# Shaping a minibinder against a RelE/StbE family toxin

A tyrosine sits on a strand of this target, beside a helix bearing leucine, phenylalanine and several positively charged side chains. The protein is a RelE/StbE family addiction module toxin from the Parcubacteria group, and the sequence may represent just one domain.

Target sequence: MYRIVYTRKFLKDFKKCSKSGISFREKLNEVIELLGSGSTLPEKYKDHKLNGEWEGYRECHILFDLLLVYKYCDKNVELVTLDTHDALF

Starting 69-residue minibinder: MEYKIDEEERKTVEKIIKKGKEEGLSPNEILLEIAAAFEDYFEERGLFDLIQPFAEQAKEMVLEAMKNQ

Every structure and outcome here is computed, with no binding measurements behind it. Each mutant is built from and compared with the incumbent, the best design so far, and all replacements are in the binder.

## 1. Leu31→Ala/Asp49→His/Glu56→Asp

Leu31 grazes the target's Tyr6, Asp49 has no lasting partner, and Glu56 forms a salt bridge with the target's Arg3. What happens when all three change?

The mutant is about as good a predicted binder, so the starting design stays. Ala31 still brushes Tyr6, His49 remains unengaged, and Asp56 keeps the bridge, which probably explains the tolerance.

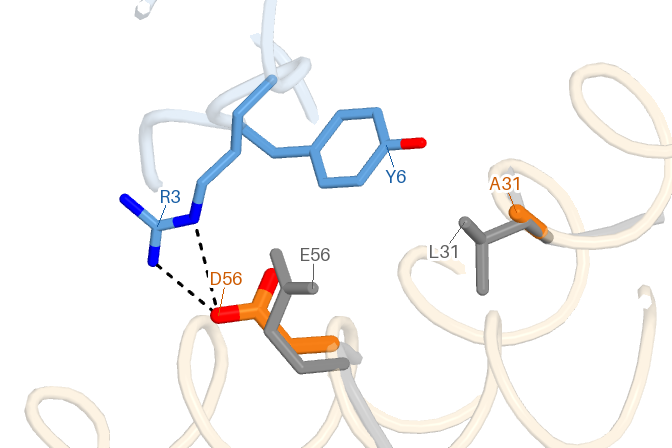
Glu56→Asp and Leu31→Ala with target Arg3 and Tyr6, showing old side chains in gray, new ones in orange and target residues in blue. Throughout, dashed lines are the polar contacts of just the one model drawn; only those that persist from model to model count as bonds in the text.

## 2. Ser26→Ala/Ile51→Asn

Ser26, in a loop, hydrogen-bonds to the target's Asn29, while Ile51, on helix 3, lightly touches its Tyr6 and Leu11. How does exchanging their polar and nonpolar characters play out?

It gives a much poorer predicted binder. Ala26 loses the hydrogen bond, and Asn51 brings an amide near hydrophobic Leu11. Either could be costly.

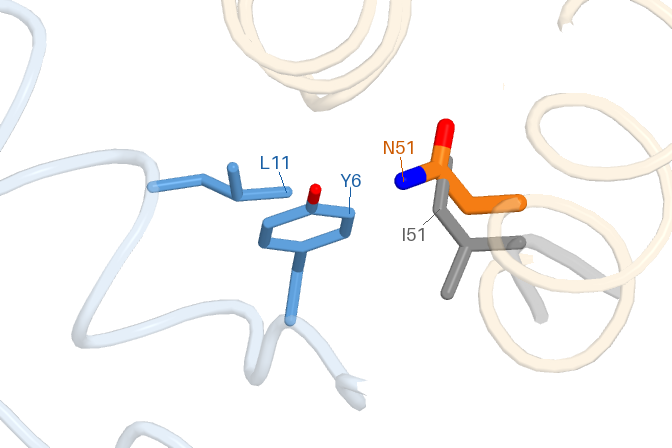
Ile51→Asn with target Tyr6 and Leu11.

## 3. Asp40→Phe/Ala55→Tyr

Asp40 pairs with the target's Lys15, and Ala55 rests against its Tyr6. What do aromatic rings do here?

This is a far poorer predicted binder. Phe40 cannot form the salt bridge, Tyr55 lies against Leu11 instead of Tyr6, and the binder's Gln52 loses a hydrogen bond to the target strand. Added bulk may disturb the fit.

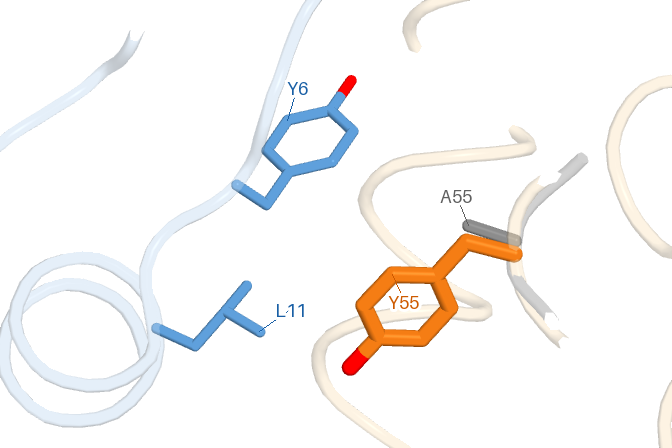
Ala55→Tyr with target Tyr6 and Leu11.

## 4. Ser26→Thr

Ser26 offers its hydroxyl to the target's Asn29. Does an extra methyl group matter?

As a predicted binder, the mutant is level with the incumbent, which stays. Threonine makes the same hydrogen bond, apparently with room for its methyl.

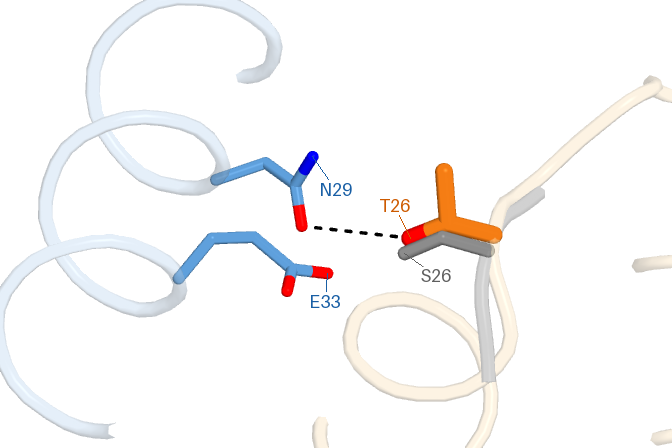
Ser26→Thr with target Asn29 and Glu33.

## 5. Ala36→Asn/Glu39→Lys/Glu56→Gln

Ala36 nestles against the target's Phe14 and Lys15. Glu39 lies along the target's Arg8, Leu11 and Lys12 and bridges to Arg8 and Lys15, while Glu56 pairs with Arg3. How does the target receive a more positive partner?

The mutant is a much poorer predicted binder. No reliable bound arrangement emerges, so new contacts cannot be read. Repulsion between Lys39 and the basic helix is one plausible cause.

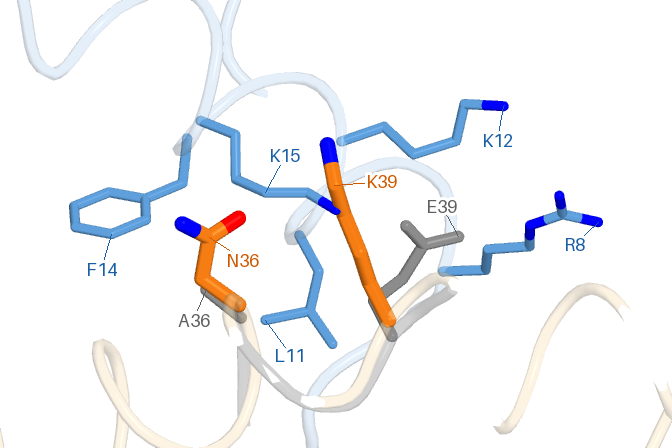
Glu39→Lys and Ala36→Asn, laid onto the earlier design's pose, with target Arg8, Leu11, Lys12, Phe14 and Lys15.

## 6. Ala35→Ser/Glu56→Tyr

Ala35 sits against the target's Tyr6 and Leu11, and Glu56 pairs with its Arg3. What comes of a hydroxyl-bearing residue at each position?

A poorer predicted binder results. Both keep their neighbors, but Tyr56 has no charge for Arg3, and the binder's Leu32 slips off the target's Phe10. The missing bridge or serine's polarity in a greasy spot may be responsible.

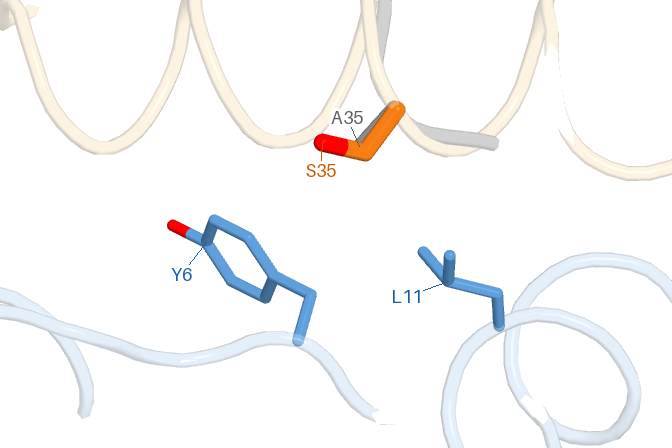
Ala35→Ser with target Tyr6 and Leu11.

## 7. Glu39→Gly/Glu43→Lys

Both glutamates, on helix 2, form salt bridges with the target's Arg8, and Glu39 also reaches Lys15. What if one loses its side chain and the other reverses charge?

The outcome is a far poorer predicted binder. Gly39 scarcely reaches Leu11, and Lys43, though still against Arg8, puts positive charge near the target's Lys12. Attraction seems to give way to repulsion.

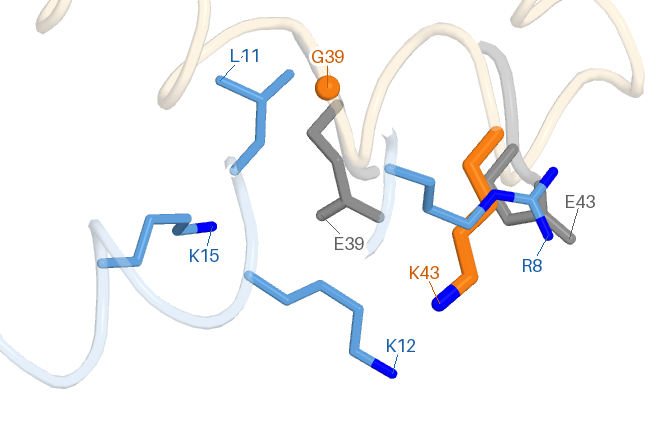
Glu39→Gly and Glu43→Lys with target Arg8, Leu11, Lys12 and Lys15.

## 8. Glu29→Thr/Glu43→Met/Glu56→Phe

These glutamates meet the target's Asn29, Arg8 and Arg3, respectively. How do neutral side chains compare?

They make a poorer predicted binder. Thr29 gains a hydrogen bond to Asn29, but Met43 merely leans on Arg8 and Phe56 hardly meets Arg3. The lost salt bridges probably outweigh the gain.

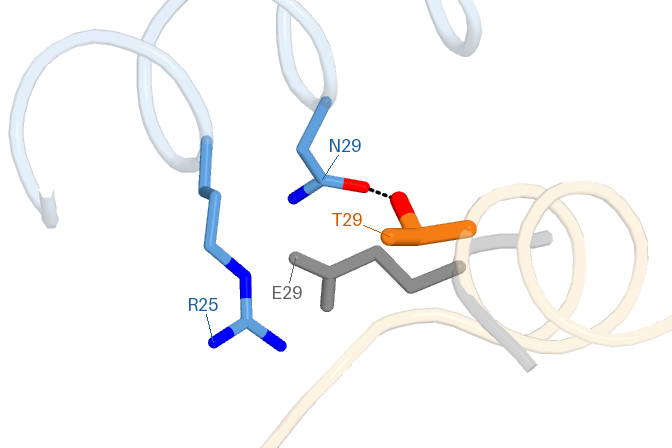
Glu29→Thr with target Arg25 and Asn29.

## 9. Glu39→His

Glu39 lies amid the target's Arg8, Leu11, Lys12 and Lys15. What does histidine make of this setting?

Alone, this replacement yields a much poorer predicted binder. His39 touches Leu11 and Lys15 and hydrogen-bonds to the backbone of Arg8, but forms no salt bridges. Negative charge appears to be what this position needs.

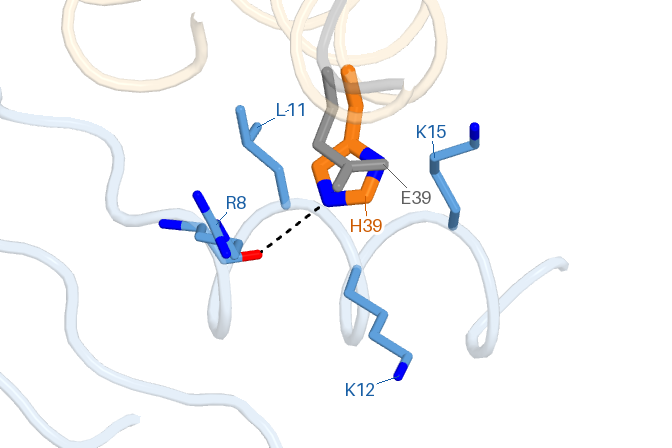
Glu39→His with target Arg8, Leu11, Lys12 and Lys15.

## 10. Glu33→Met/Ile51→Thr

The binder's Glu33 lies against the target's Phe14 and pairs with its Arg25, while Ile51 skims Tyr6 and Leu11. Where do methionine and threonine leave the design?

They leave it a far poorer predicted binder. Met33 gives up both the bridge and the Phe14 contact, and Thr51 only grazes Leu11. Lost charge pairing and a shorter, more polar residue at 51 could both contribute.

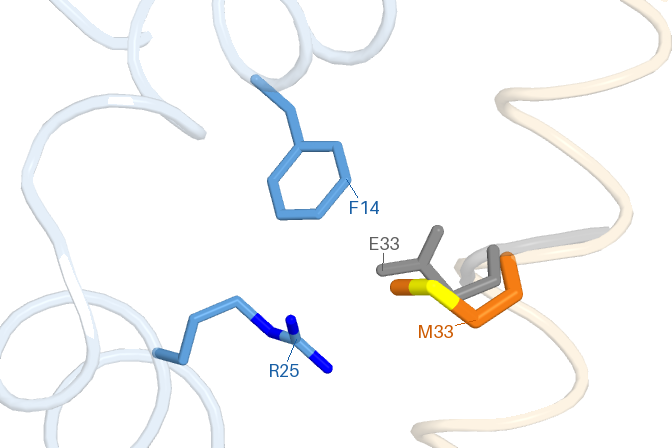
Glu33→Met with target Phe14 and Arg25.

## 11. Ala36→Tyr/Ala55→Phe

Ala36 meets the target's Phe14 and Lys15, and Ala55 its Tyr6. What follows when rings face those rings?

A much poorer predicted binder follows, with no trustworthy model of the complex. The alanines likely mark places where the proteins approach too closely for such bulk.

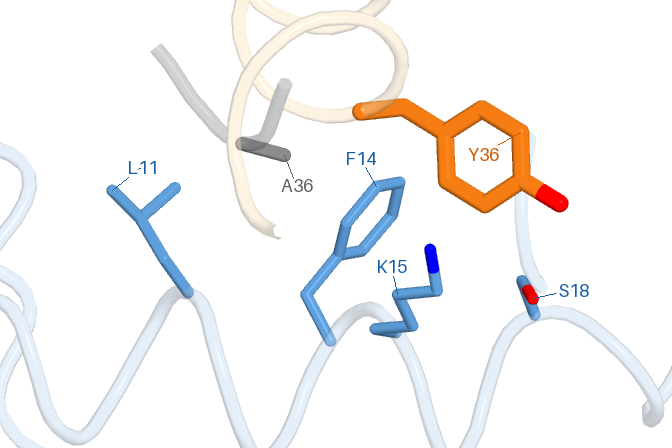
Ala36→Tyr with target Leu11, Phe14, Lys15 and Ser18.

## 12. Ile51→Leu

Ile51 only brushes the target's Tyr6 and Leu11. Does moving a branch along the side chain make a difference?

The mutant is a better predicted binder and becomes the incumbent. Leu51 settles against Leu11. Branching farther from the backbone probably gives it a fit that isoleucine, asparagine and threonine lack.

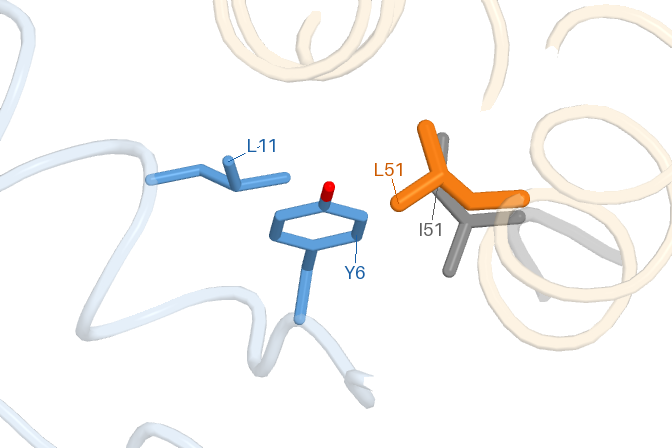
Ile51→Leu with target Tyr6 and Leu11.

## 13. Leu31→Phe

Leu31 makes glancing contact with the target's Tyr6. What does a larger side chain do?

It produces a far poorer predicted binder. Phe31 engages Tyr6 no more closely, and the binder's Leu51 loses its fit against Leu11. Since alanine was tolerated in mutant 1, crowding is a reasonable inference.

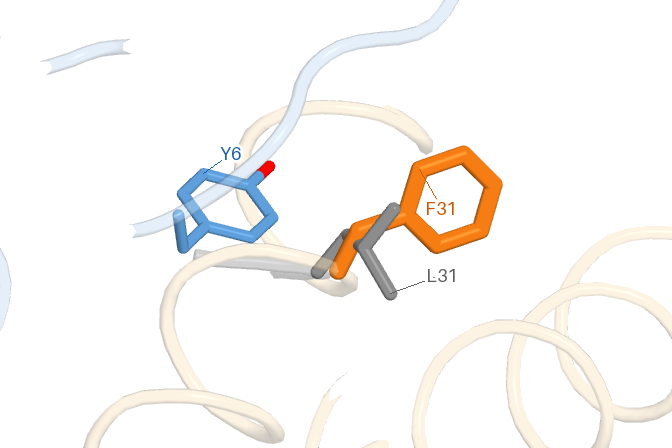
Leu31→Phe with target Tyr6.

## 14. Asp40→Tyr/Leu51→Val/Glu56→Thr

In the incumbent, Asp40 pairs with the target's Lys15, Leu51 presses on its Leu11, and Glu56 lies against its Arg3. How does this combination fare?

It is a much poorer predicted binder. Tyr40 and Val51 only skim their partners, and Thr56 has no persistent contact. With all three interactions diminished, the blame cannot be apportioned.

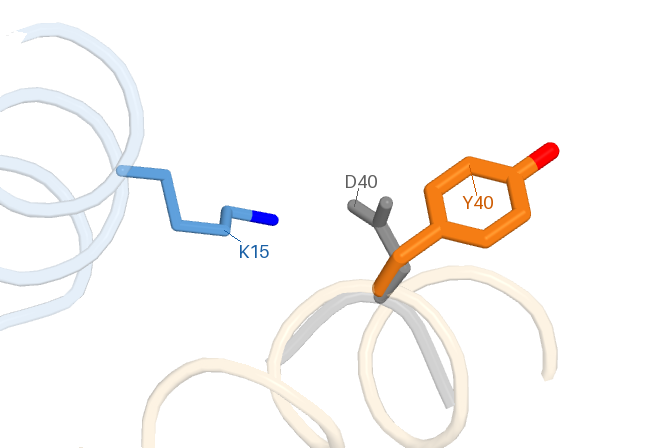
Asp40→Tyr with target Lys15.

## 15. Glu29→Phe/Leu31→Val

Glu29 rests on the target's Asn29, and Leu31 grazes its Tyr6. What happens when one grows and the other shrinks?

We get a better predicted binder, and both replacements join Leu51 in the incumbent. Phe29 spreads across the target's Phe14, Arg25, Leu28 and Asn29, while Val31 still just brushes Tyr6. The binder's Glu23 gains a bridge to Arg25, although Glu39 loses its bridge to Arg8. Covering hydrophobic surface is a likely benefit, but this mutant cannot separate the two replacements.

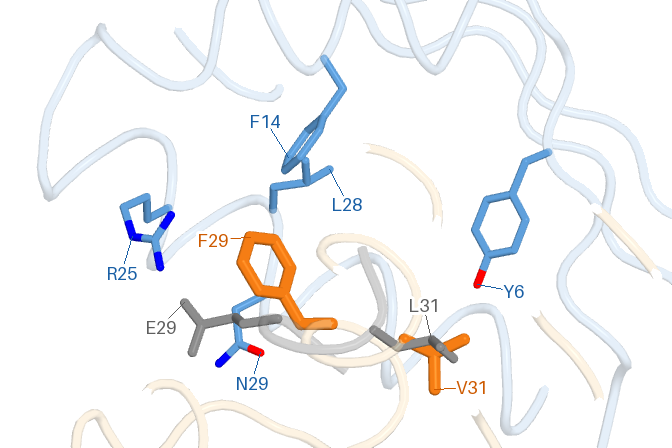
Glu29→Phe and Leu31→Val with target Tyr6, Phe14, Arg25, Leu28 and Asn29.

## 16. Asp40→Glu

Asp40 forms a salt bridge with the target's Lys15. Does the acid's length matter?

The mutant is a comparable predicted binder, and Asp40 stays. Glu40 makes only faint contact with Lys15, so this particular bridge may be dispensable, at least while negative charge remains nearby.

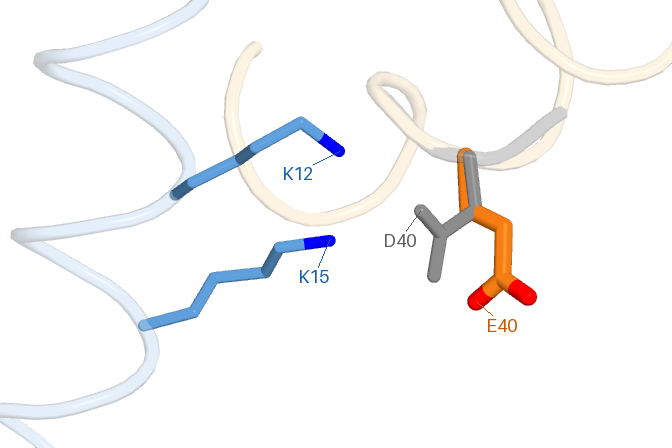
Asp40→Glu with target Lys12 and Lys15.

## 17. Ala36→Gly/Ala55→Leu

Ala36 fits against the target's Phe14 and Lys15, and Ala55 against its Tyr6. What if a methyl is removed from one and the other is extended?

The design becomes a far poorer predicted binder. Gly36 leaves Phe14, Leu55 hardly touches Tyr6, and the binder's Ala35 and Leu51 also lose packing. Glycine may loosen the helix, while leucine may prop the surfaces apart.

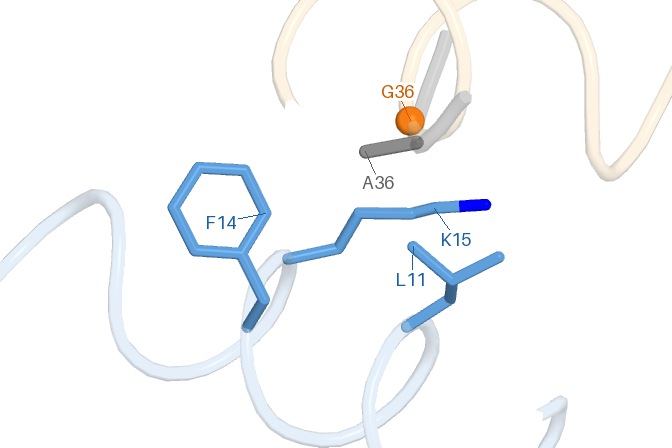
Ala36→Gly with target Leu11, Phe14 and Lys15.

## 18. Phe29→Met

Phe29 covers the target's Phe14, Arg25, Leu28 and Asn29. How does a flexible hydrophobic chain compare?

Methionine makes the poorer predicted binder. It keeps the other partners but no longer lies against Arg25. This single replacement suggests that the broad, rigid ring itself is useful.

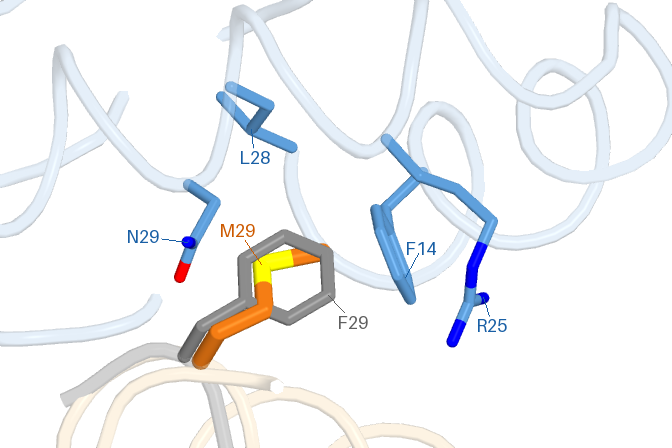
Phe29→Met with target Phe14, Arg25, Leu28 and Asn29.

## 19. Ser26→Thr/Gln52→Asn/Glu56→Asp

Ser26 now hydrogen-bonds to the target's Asn29 and Glu33. Gln52 touches the target's Val5 and bonds to the backbone of Ile4 and Tyr6, while Glu56 lies against Arg3. What do three conservative replacements add up to?

Together they give a better predicted binder, the new incumbent. Thr26 keeps its bonds and fits closer to Asn29. Asn52 gives up the Ile4 bond but adds packing against Tyr6, and Asp56 restores the Arg3 salt bridge. Shorter side chains may seat helix 3 more snugly. Thr26 and Asp56 each appeared earlier in mutants that changed little, which hints at Asn52 or the combination without isolating either.

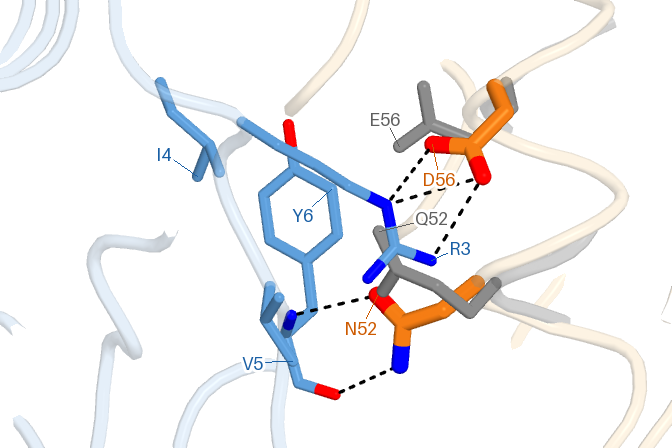
Gln52→Asn and Glu56→Asp with target Arg3, Ile4, Val5 and Tyr6.

## The resulting design

Mutant 19 is the best overall and a far better predicted binder than the start, with a confidently modelled interface. It carries Ser26→Thr/Glu29→Phe/Leu31→Val/Ile51→Leu/Gln52→Asn/Glu56→Asp.

Final sequence: MEYKIDEEERKTVEKIIKKGKEEGLTPNFIVLEIAAAFEDYFEERGLFDLLNPFADQAKEMVLEAMKNQ

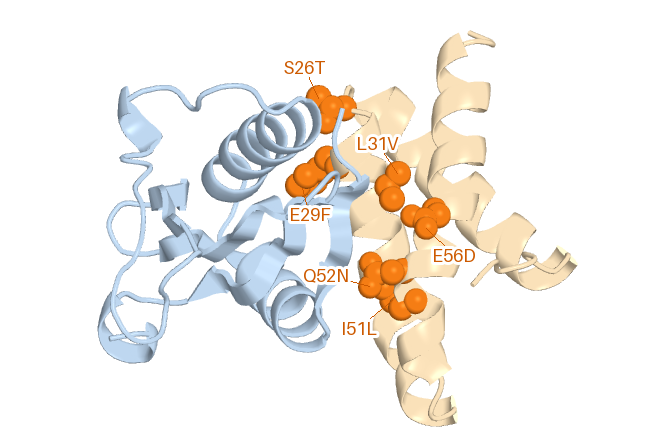
The final complex, with the target pale blue, the binder pale orange and side chains that differ from the start as orange spheres.

## What this target wants

The predictions favor a closely fitted hydrophobic center over the target's Tyr6, Phe10, Leu11 and Phe14. On the binder, that means a ring at 29, leucine at 51, a modest side chain at 31 and alanines at 35, 36 and 55, though those alanines changed only alongside other replacements. Leu32 and Phe48 also carry this interface but were never varied.

Around that center, the predictions favor acids facing the target's basic residues. Binder Glu39, beside Lys12 and Lys15, has the clearest support. Evidence is less direct for binder Glu33 at Arg25, Glu43 at Arg8, Asp56 at Arg3 and either acid at 40. A hydroxyl at 26 and an amide at 52 supply hydrogen bonds to the target's Asn29 and strand backbone.

The things to avoid, by these predictions, are rings at 31, 36 or 55, short or polar residues at 51, and the loss or reversal of negative charge opposite the target's basic helix.